Minibinder designs against UreD from Haloarcula marismortui

The site on the urease accessory protein UreD posed a problem of mixed chemistry. Built largely of strands and loops, it set acidic and basic side chains beside hydrophobic ones, so a binder had to cover nonpolar surface without stranding charges or backbone hydrogen-bonding groups. All structures and binding outcomes here were computed by a predictive model, not measured.

Target sequence: MAADAPHPAFEGYATEAVPQAAVGSPGKDGVLELTFERTADGTTLVHDYATVPFHISGTLGYDPLPEADTVFIQSPTGGVAQGDRHDVSITVGDEAVAHVSTQSSTKVQTMTCNYAAADTTLSVGAGGHLDYVPEPTILHADSRYLQELSVDLAPGATAVVSDVVVPGRLARGERFEFERYLSRVRATGPDGHLFEDATHLTPGDEDPTAPGVLGEFTVYGTTFVLAPDHDEAELSDALHAVVTDGDARAGATALPNGAGVAVRALGDRAETVQATLHAAWDHARIELLDAPAPSGRKY

Starting binder, 78 residues: MNSDRLSDADWAELKRIARRYFDAETGRDYEEAERQIKALLKRRGISILALVIIKAIVGGEAAYRVELYPDDGEPMAR

Co-folded model of the target and the binder:
């Protein structure tokens, strides 16, 4: 289950009682399960199980790849609150091609106790492909958020996985006022373990945008292009060229154990980071599936 | 480049602490490693946001790649 064992950085928070939990609170344990399978007519969503707060919607394909299927994850509140534990499981069958995103940004709300956690598992079958490209995560003041993402790739499987983090409600002048953010990514391929990546942010008194540190960059994004059966060096060089051409400070590097390429970007606005990562996604789609990425209206 | 702000000694220290930071088993061990990393990076004018740690099992043993991102003009220092 999502966050069944707390990360050591969250041990203290885990012991704090949540007032809603003391009286019971529907939706604290959110579950979403999606399964896509390849059929004669392309990829079909064959299983969808959702509890509060999750809903989904599909979109009839204008994906440039006709056999791809697209689902948007929705949460009516758009928010993640103290004590929330979310468990998301997405399975893409052999030769299936799926695109999963969120309808809106994830708002990690102000907390006075405990923390929120999301545990996302992505499984891609032989020769399948998954784009998991959610809208940004926005870290409100005093929030404490743990994200864990696991990707399991069968032979010939590929995936593009993105995360964009906004360090507060920037329009309000709030930035780097969250308490703690941890994002862990783990990938496994046909021959076993590939890599783990972790981002730990605890701003405290630090302002990373102070002169001489990061300059004026505040928004952070990462895209993993996972393709163990491809030439990572060539892909890395190509992605690096694509992302360094834009307005974000960005770069690409090959991942260990032949897993693929990591792209990282910093910018002053979510739109700038998203545009850079979309260019990387688009290039990866062409290389991996011979079709560009779906067009977004996120700008 | 952020990677150019660290001496060889700084890199050796950062890599040692990064291993403990990534693998910490208790909150206290984690907080101590975090403090040490923040102090090291602050001395060089680098935010912890720039720090990337990637762990992999290579040849049956844990290996840690530590990078300071973004680093225009690549390739990353080791």

Each design was made from the parent, the best binder up to that point, and compared with it. Every swap was in the binder.

Design 1. Tyrosine 69, a second-strand residue lying against the target's Ala250, Gly251 and Arg264, was changed to alanine. The modelled interaction got much weaker, and no reliable pose emerged. A methyl group probably could not cover the surface that the ring had.

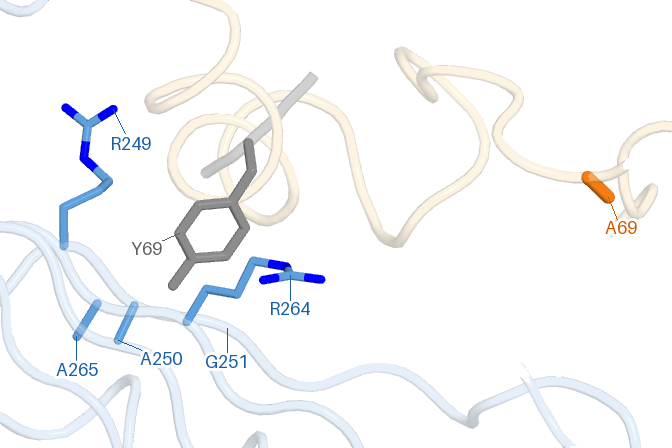
Tyrosine 69 to alanine, overlaid on the parent's pose near Ala250, Gly251 and Arg264, with the old side chain gray, the new one orange and target residues blue. Each close-up shows one of several predicted models, with close polar atoms joined by dashes; the text follows the consensus of the predictions, so the two can differ.

Design 2. Valine 52 to alanine shortened a first-strand side chain that rested on the target's Arg264. This ranked far worse and left the binder's placement uncertain. The swap may have cost both packing and valine's preference for strands.

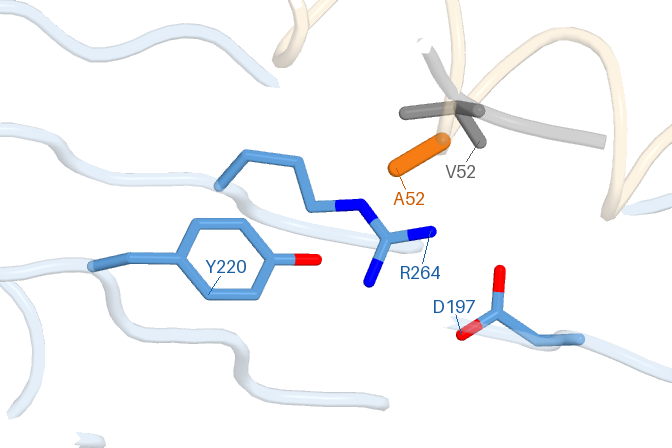
Valine 52 to alanine, with target Asp197, Tyr220 and Arg264.

Design 3. Lysine 55 to arginine came with glutamate 74 to methionine. The strand lysine hydrogen-bonded to the target's Glu196, backbone to backbone, while the loop glutamate grazed its His240. The pair was predicted to be very harmful. No dependable pose resulted, and the blame could not be divided.

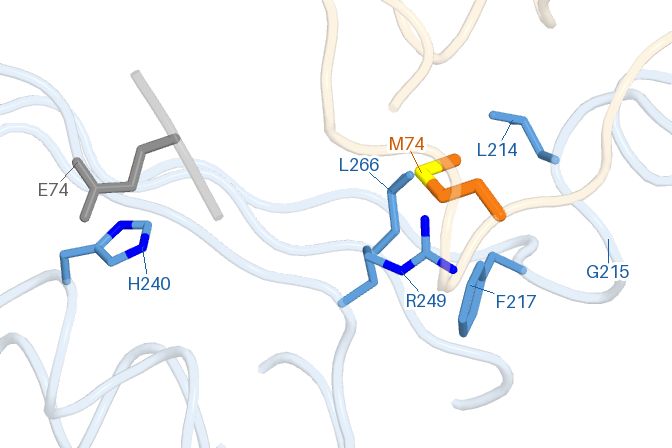
Glutamate 74 to methionine, overlaid on the parent's pose near target Phe217, His240 and Arg249.

Design 4. Lysine 55, the backbone partner of the target's Glu196, was swapped alone to glutamine. The design ranked far worse, without a credible pose. Glutamine could offer the same backbone bond, so the contacts did not explain the loss.

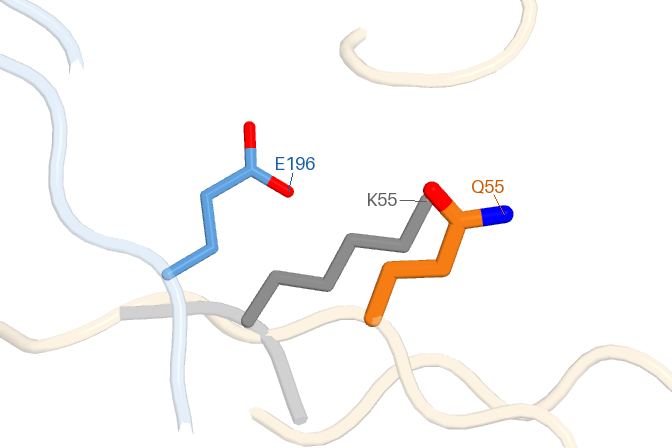
Lysine 55 to glutamine, beside target Glu196.

Design 5. Glycine 45 to proline altered a loop that brushed the target's Gly212 and Val213. Predicted binding weakened sharply, and the model could not place the binder reliably. The loop may have needed backbone angles that proline cannot adopt.

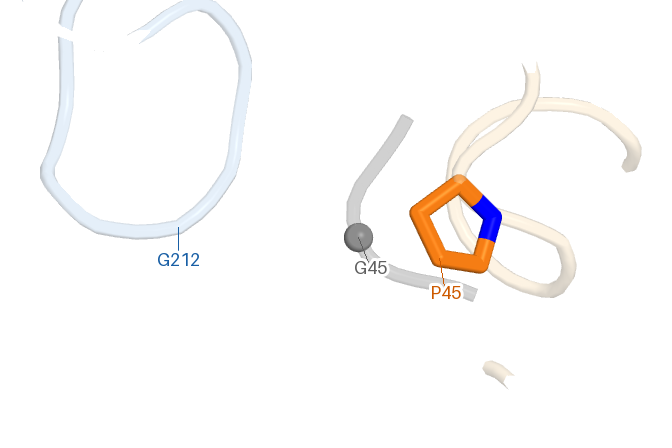
Glycine 45 to proline, overlaid on the parent's pose near target Gly212.

Design 6. Glycine 45 to tryptophan put a large ring at that same light contact. It too ranked far worse and gave no trustworthy pose. That such different replacements both fared poorly suggested a need for glycine's flexibility or small size.

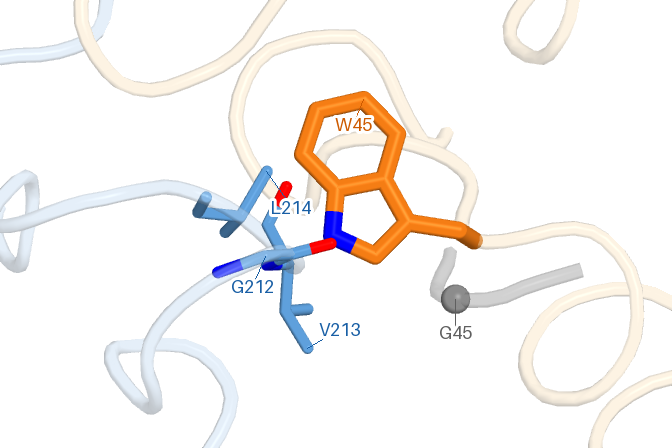
Glycine 45 to tryptophan, overlaid on the parent's pose near target Gly212, Val213 and Leu214.

Design 7. Alanine 56, on the first strand against the target's Pro256, became glutamine. The modelled interaction got weaker. Glutamine still touched Pro256, and binder Met76 and Arg78 reached target Gly251 and Asp237, respectively, but binder Ile57 lost its backbone hydrogen bond to Asn257. The longer side chain may have nudged the strand's end away.

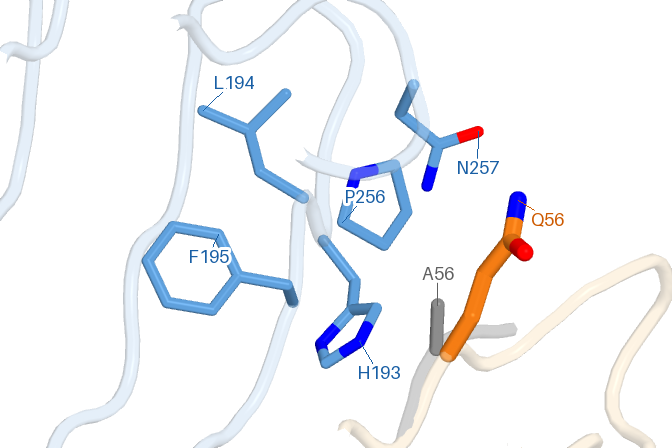
Alanine 56 to glutamine, with target Phe195, Pro256 and Asn257.

Design 8. Isoleucine 57 to leucine changed a first-strand residue that leaned on the target's His193 and hydrogen-bonded through its backbone to His193 and Asn257. The swap was predicted to be very harmful, leaving the pose unresolved. Branching next to the backbone, which leucine lacks, may have steadied the strand.

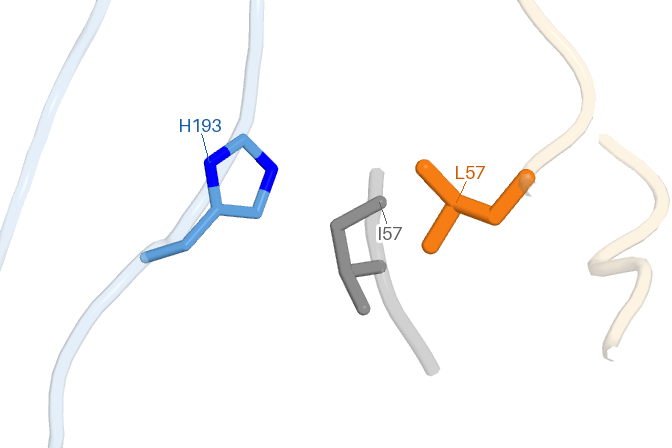
Isoleucine 57 to leucine, overlaid on the parent's pose near target His193.

Design 9. Glutamate 67 to aspartate was paired with methionine 76 to histidine. The former, on the second strand, skimmed the target's Thr253; the latter, on the third, had no lasting target contact. The result ranked far worse, with no reliable placement. Such sparse contacts offered no explanation.

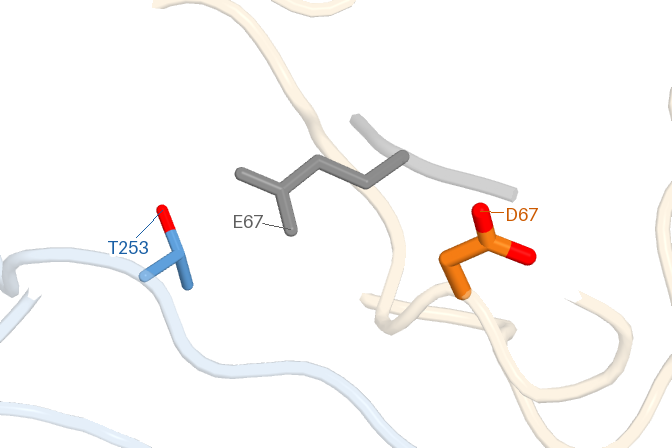
Glutamate 67 to aspartate, overlaid on the parent's pose near target Thr253.

Design 10. Phenylalanine 22 to leucine accompanied aspartate 72 to glutamate. The first-helix ring covered the target's Glu196, Asp197 and Ala198, and the loop aspartate just reached its Arg249. The modelled interaction became much weaker and the pose doubtful. Losing the broad ring was a plausible cause, though neither swap was isolated.

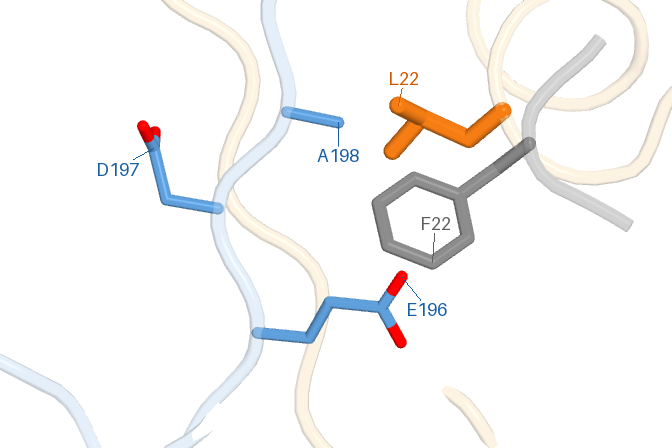
Phenylalanine 22 to leucine, with target Glu196, Asp197 and Ala198.

Design 11. Tyrosine 69 to phenylalanine removed the hydroxyl from the ring on the target's Ala250, Gly251 and Arg264, while glutamate 74 to aspartate shortened the acid near its His240. Together they ranked far worse, yielding no convincing pose. Keeping a ring and a charge was evidently not enough, but either swap could have been responsible.

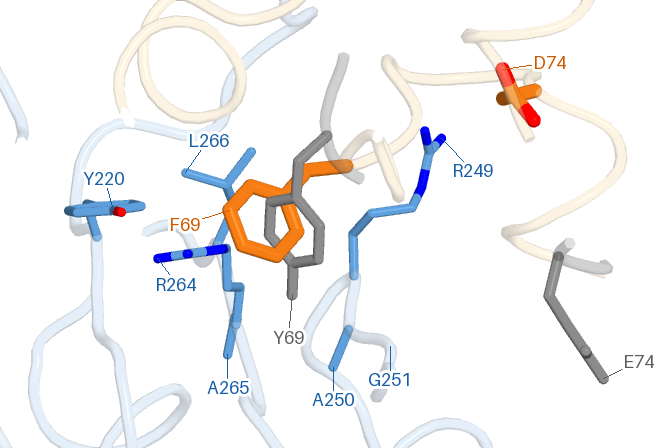
Tyrosine 69 to phenylalanine and glutamate 74 to aspartate, overlaid on the parent's pose near target Arg249, Gly251 and Arg264.

Design 12. Glutamate 67, in faint contact with the target's Thr253, was changed to glycine. This was predicted to be very harmful, and no pose was secure. Glycine, like aspartate, suits strands poorly, so the binder's own sheet may have suffered.

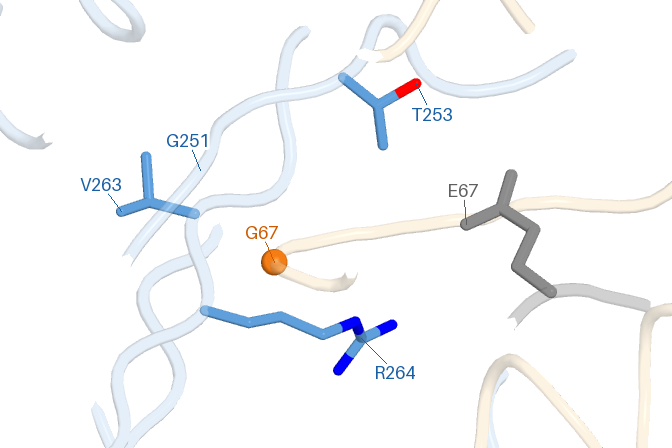
Glutamate 67 to glycine, overlaid on the parent's pose near target Thr253 and Arg264.

Design 13. Glutamate 25 to arginine, in a loop grazing the target's Pro8, joined methionine 76 to lysine, at a position without steady target contact. The design ranked far worse and had no dependable pose. Both swaps made the binder more positive, perhaps a drawback against this acidic protein, but the contacts revealed no cause.

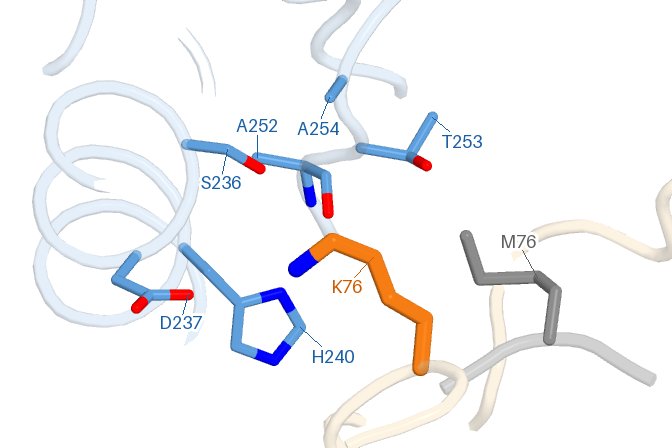
Methionine 76 to lysine, overlaid on the parent's pose near target Asp237, His240 and Thr253.

Design 14. Isoleucine 57 to valine was combined with tyrosine 69 to phenylalanine. The old residues met the target at His193 and Asn257, and at Ala250, Gly251 and Arg264, respectively. The modelled interaction got much stronger, and this design became the parent. Val57 kept isoleucine's contacts, while Phe69 lay on Gly251, Ala252, Thr253 and Arg264. Binder Leu51 gained a backbone hydrogen bond to Arg264, and binder Glu31 and Pro70 reached Arg180 and Ala250, respectively. Valine's branching and the less polar ring may both have suited the site, but neither could be credited alone, particularly since Phe69 had also appeared in design 11.

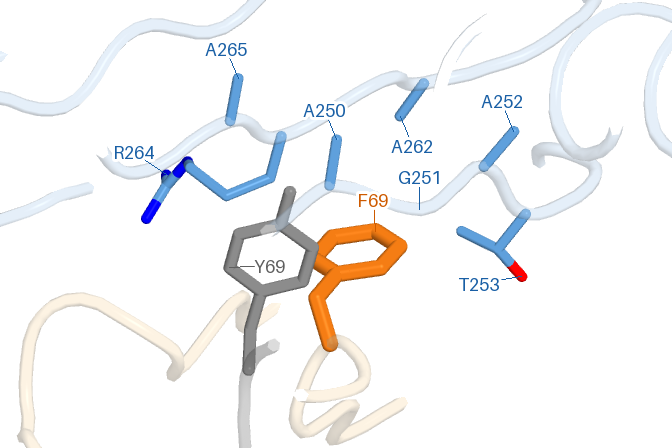
Tyrosine 69 to phenylalanine, with target Gly251, Ala252, Thr253 and Arg264.

Design 15. Phenylalanine 69 to aspartate replaced the ring spanning the target's Gly251, Ala252, Thr253 and Arg264. It ranked far worse, so the parent stood. Asp69 held no steady contact, and the pose shifted. Binder Tyr30 gained a hydrogen bond to target His200, but Tyr21 lost one to that residue's backbone, and Glu31 lost its salt bridge to target Arg180. Even near an arginine, charge apparently could not replace aromatic packing.

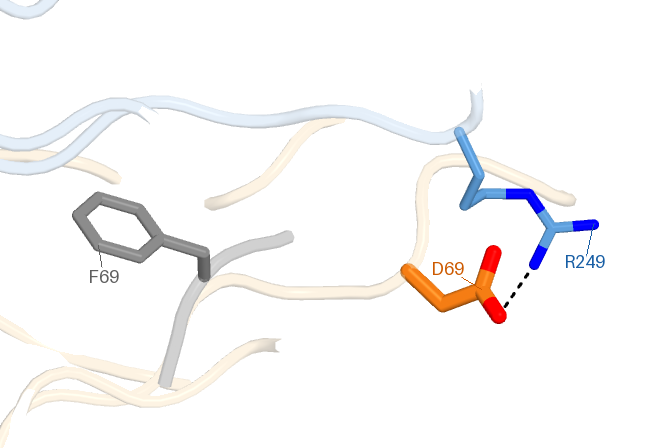
Phenylalanine 69 to aspartate near target Arg249, with the parent overlaid on the new pose.

Design 16. Aspartate 71, a loop residue at the fringe of the target's Arg249, was swapped to leucine. This was predicted to be helpful, and the swap was kept. The binder shifted, with Leu71 settling on target Phe176, probably a favorable hydrophobic pairing. Binder Gly27 and Tyr30 gained hydrogen bonds to Glu11 and His200, respectively, and binder Glu34 formed a salt bridge with Arg180. In exchange, binder Tyr21 lost its bond to the His200 backbone, Phe22 left Asp197, and Tyr30 stopped packing against His200.

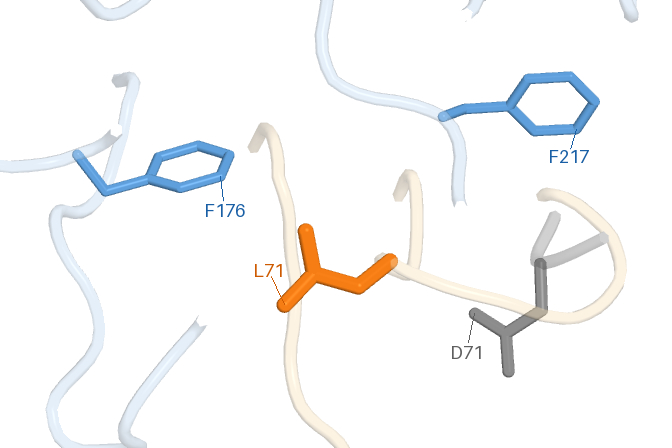
Aspartate 71 to leucine near target Phe176 and Phe217, with the parent overlaid on the new pose.

Design 16 was the best overall, carrying isoleucine 57 to valine, tyrosine 69 to phenylalanine and aspartate 71 to leucine. It ranked far better than the start, with a confidently predicted interface.

Final binder: MNSDRLSDADWAELKRIARRYFDAETGRDYEEAERQIKALLKRRGISILALVIIKAVVGGEAAYRVELFPLDGEPMAR

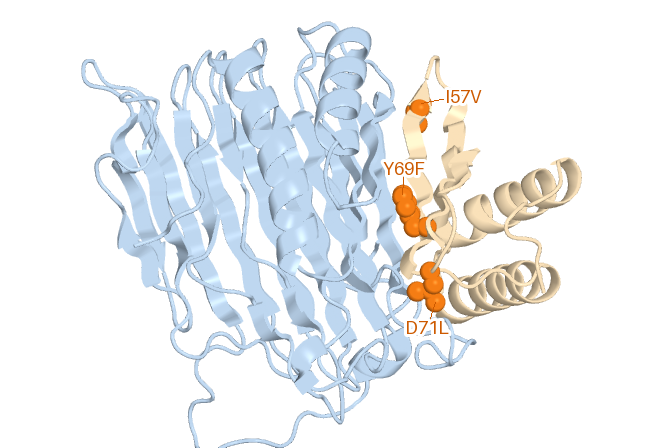
The final complex, with the target pale blue, the binder pale orange and the changed side chains as orange spheres.

The predictions favored a binder strand paired with the target's backbone, using binder Leu51, Ile53 and Lys55 against His200, Ala198 and Glu196. Along that strand they favored valine at 52, a small residue at 56 against Phe195 and Pro256, and valine or isoleucine at 57 beside His193. Hydrophobic cover came from binder Phe69 on Tyr220, Arg264 and Leu266, and from binder Leu49 and Leu71 on Phe176, while the rings of binder Tyr21, Phe22 and Tyr30 lay around target residues 196 to 200 and 7 to 9. Binder glutamates 34, 67 and 74 formed salt bridges with Arg180, Arg264 and Arg249, respectively, though only in the context of the final pose.

The predictions disfavored alanine or aspartate at binder position 69, alanine at 52, glutamine at 55 or 56, leucine at 57, glycine at 67, and proline or tryptophan at 45. Most came from the starting binder, where even lightly touching positions proved sensitive. Overall, the modelled target preferred a well-formed strand flanked by hydrophobic side chains, with acids placed to meet its arginines.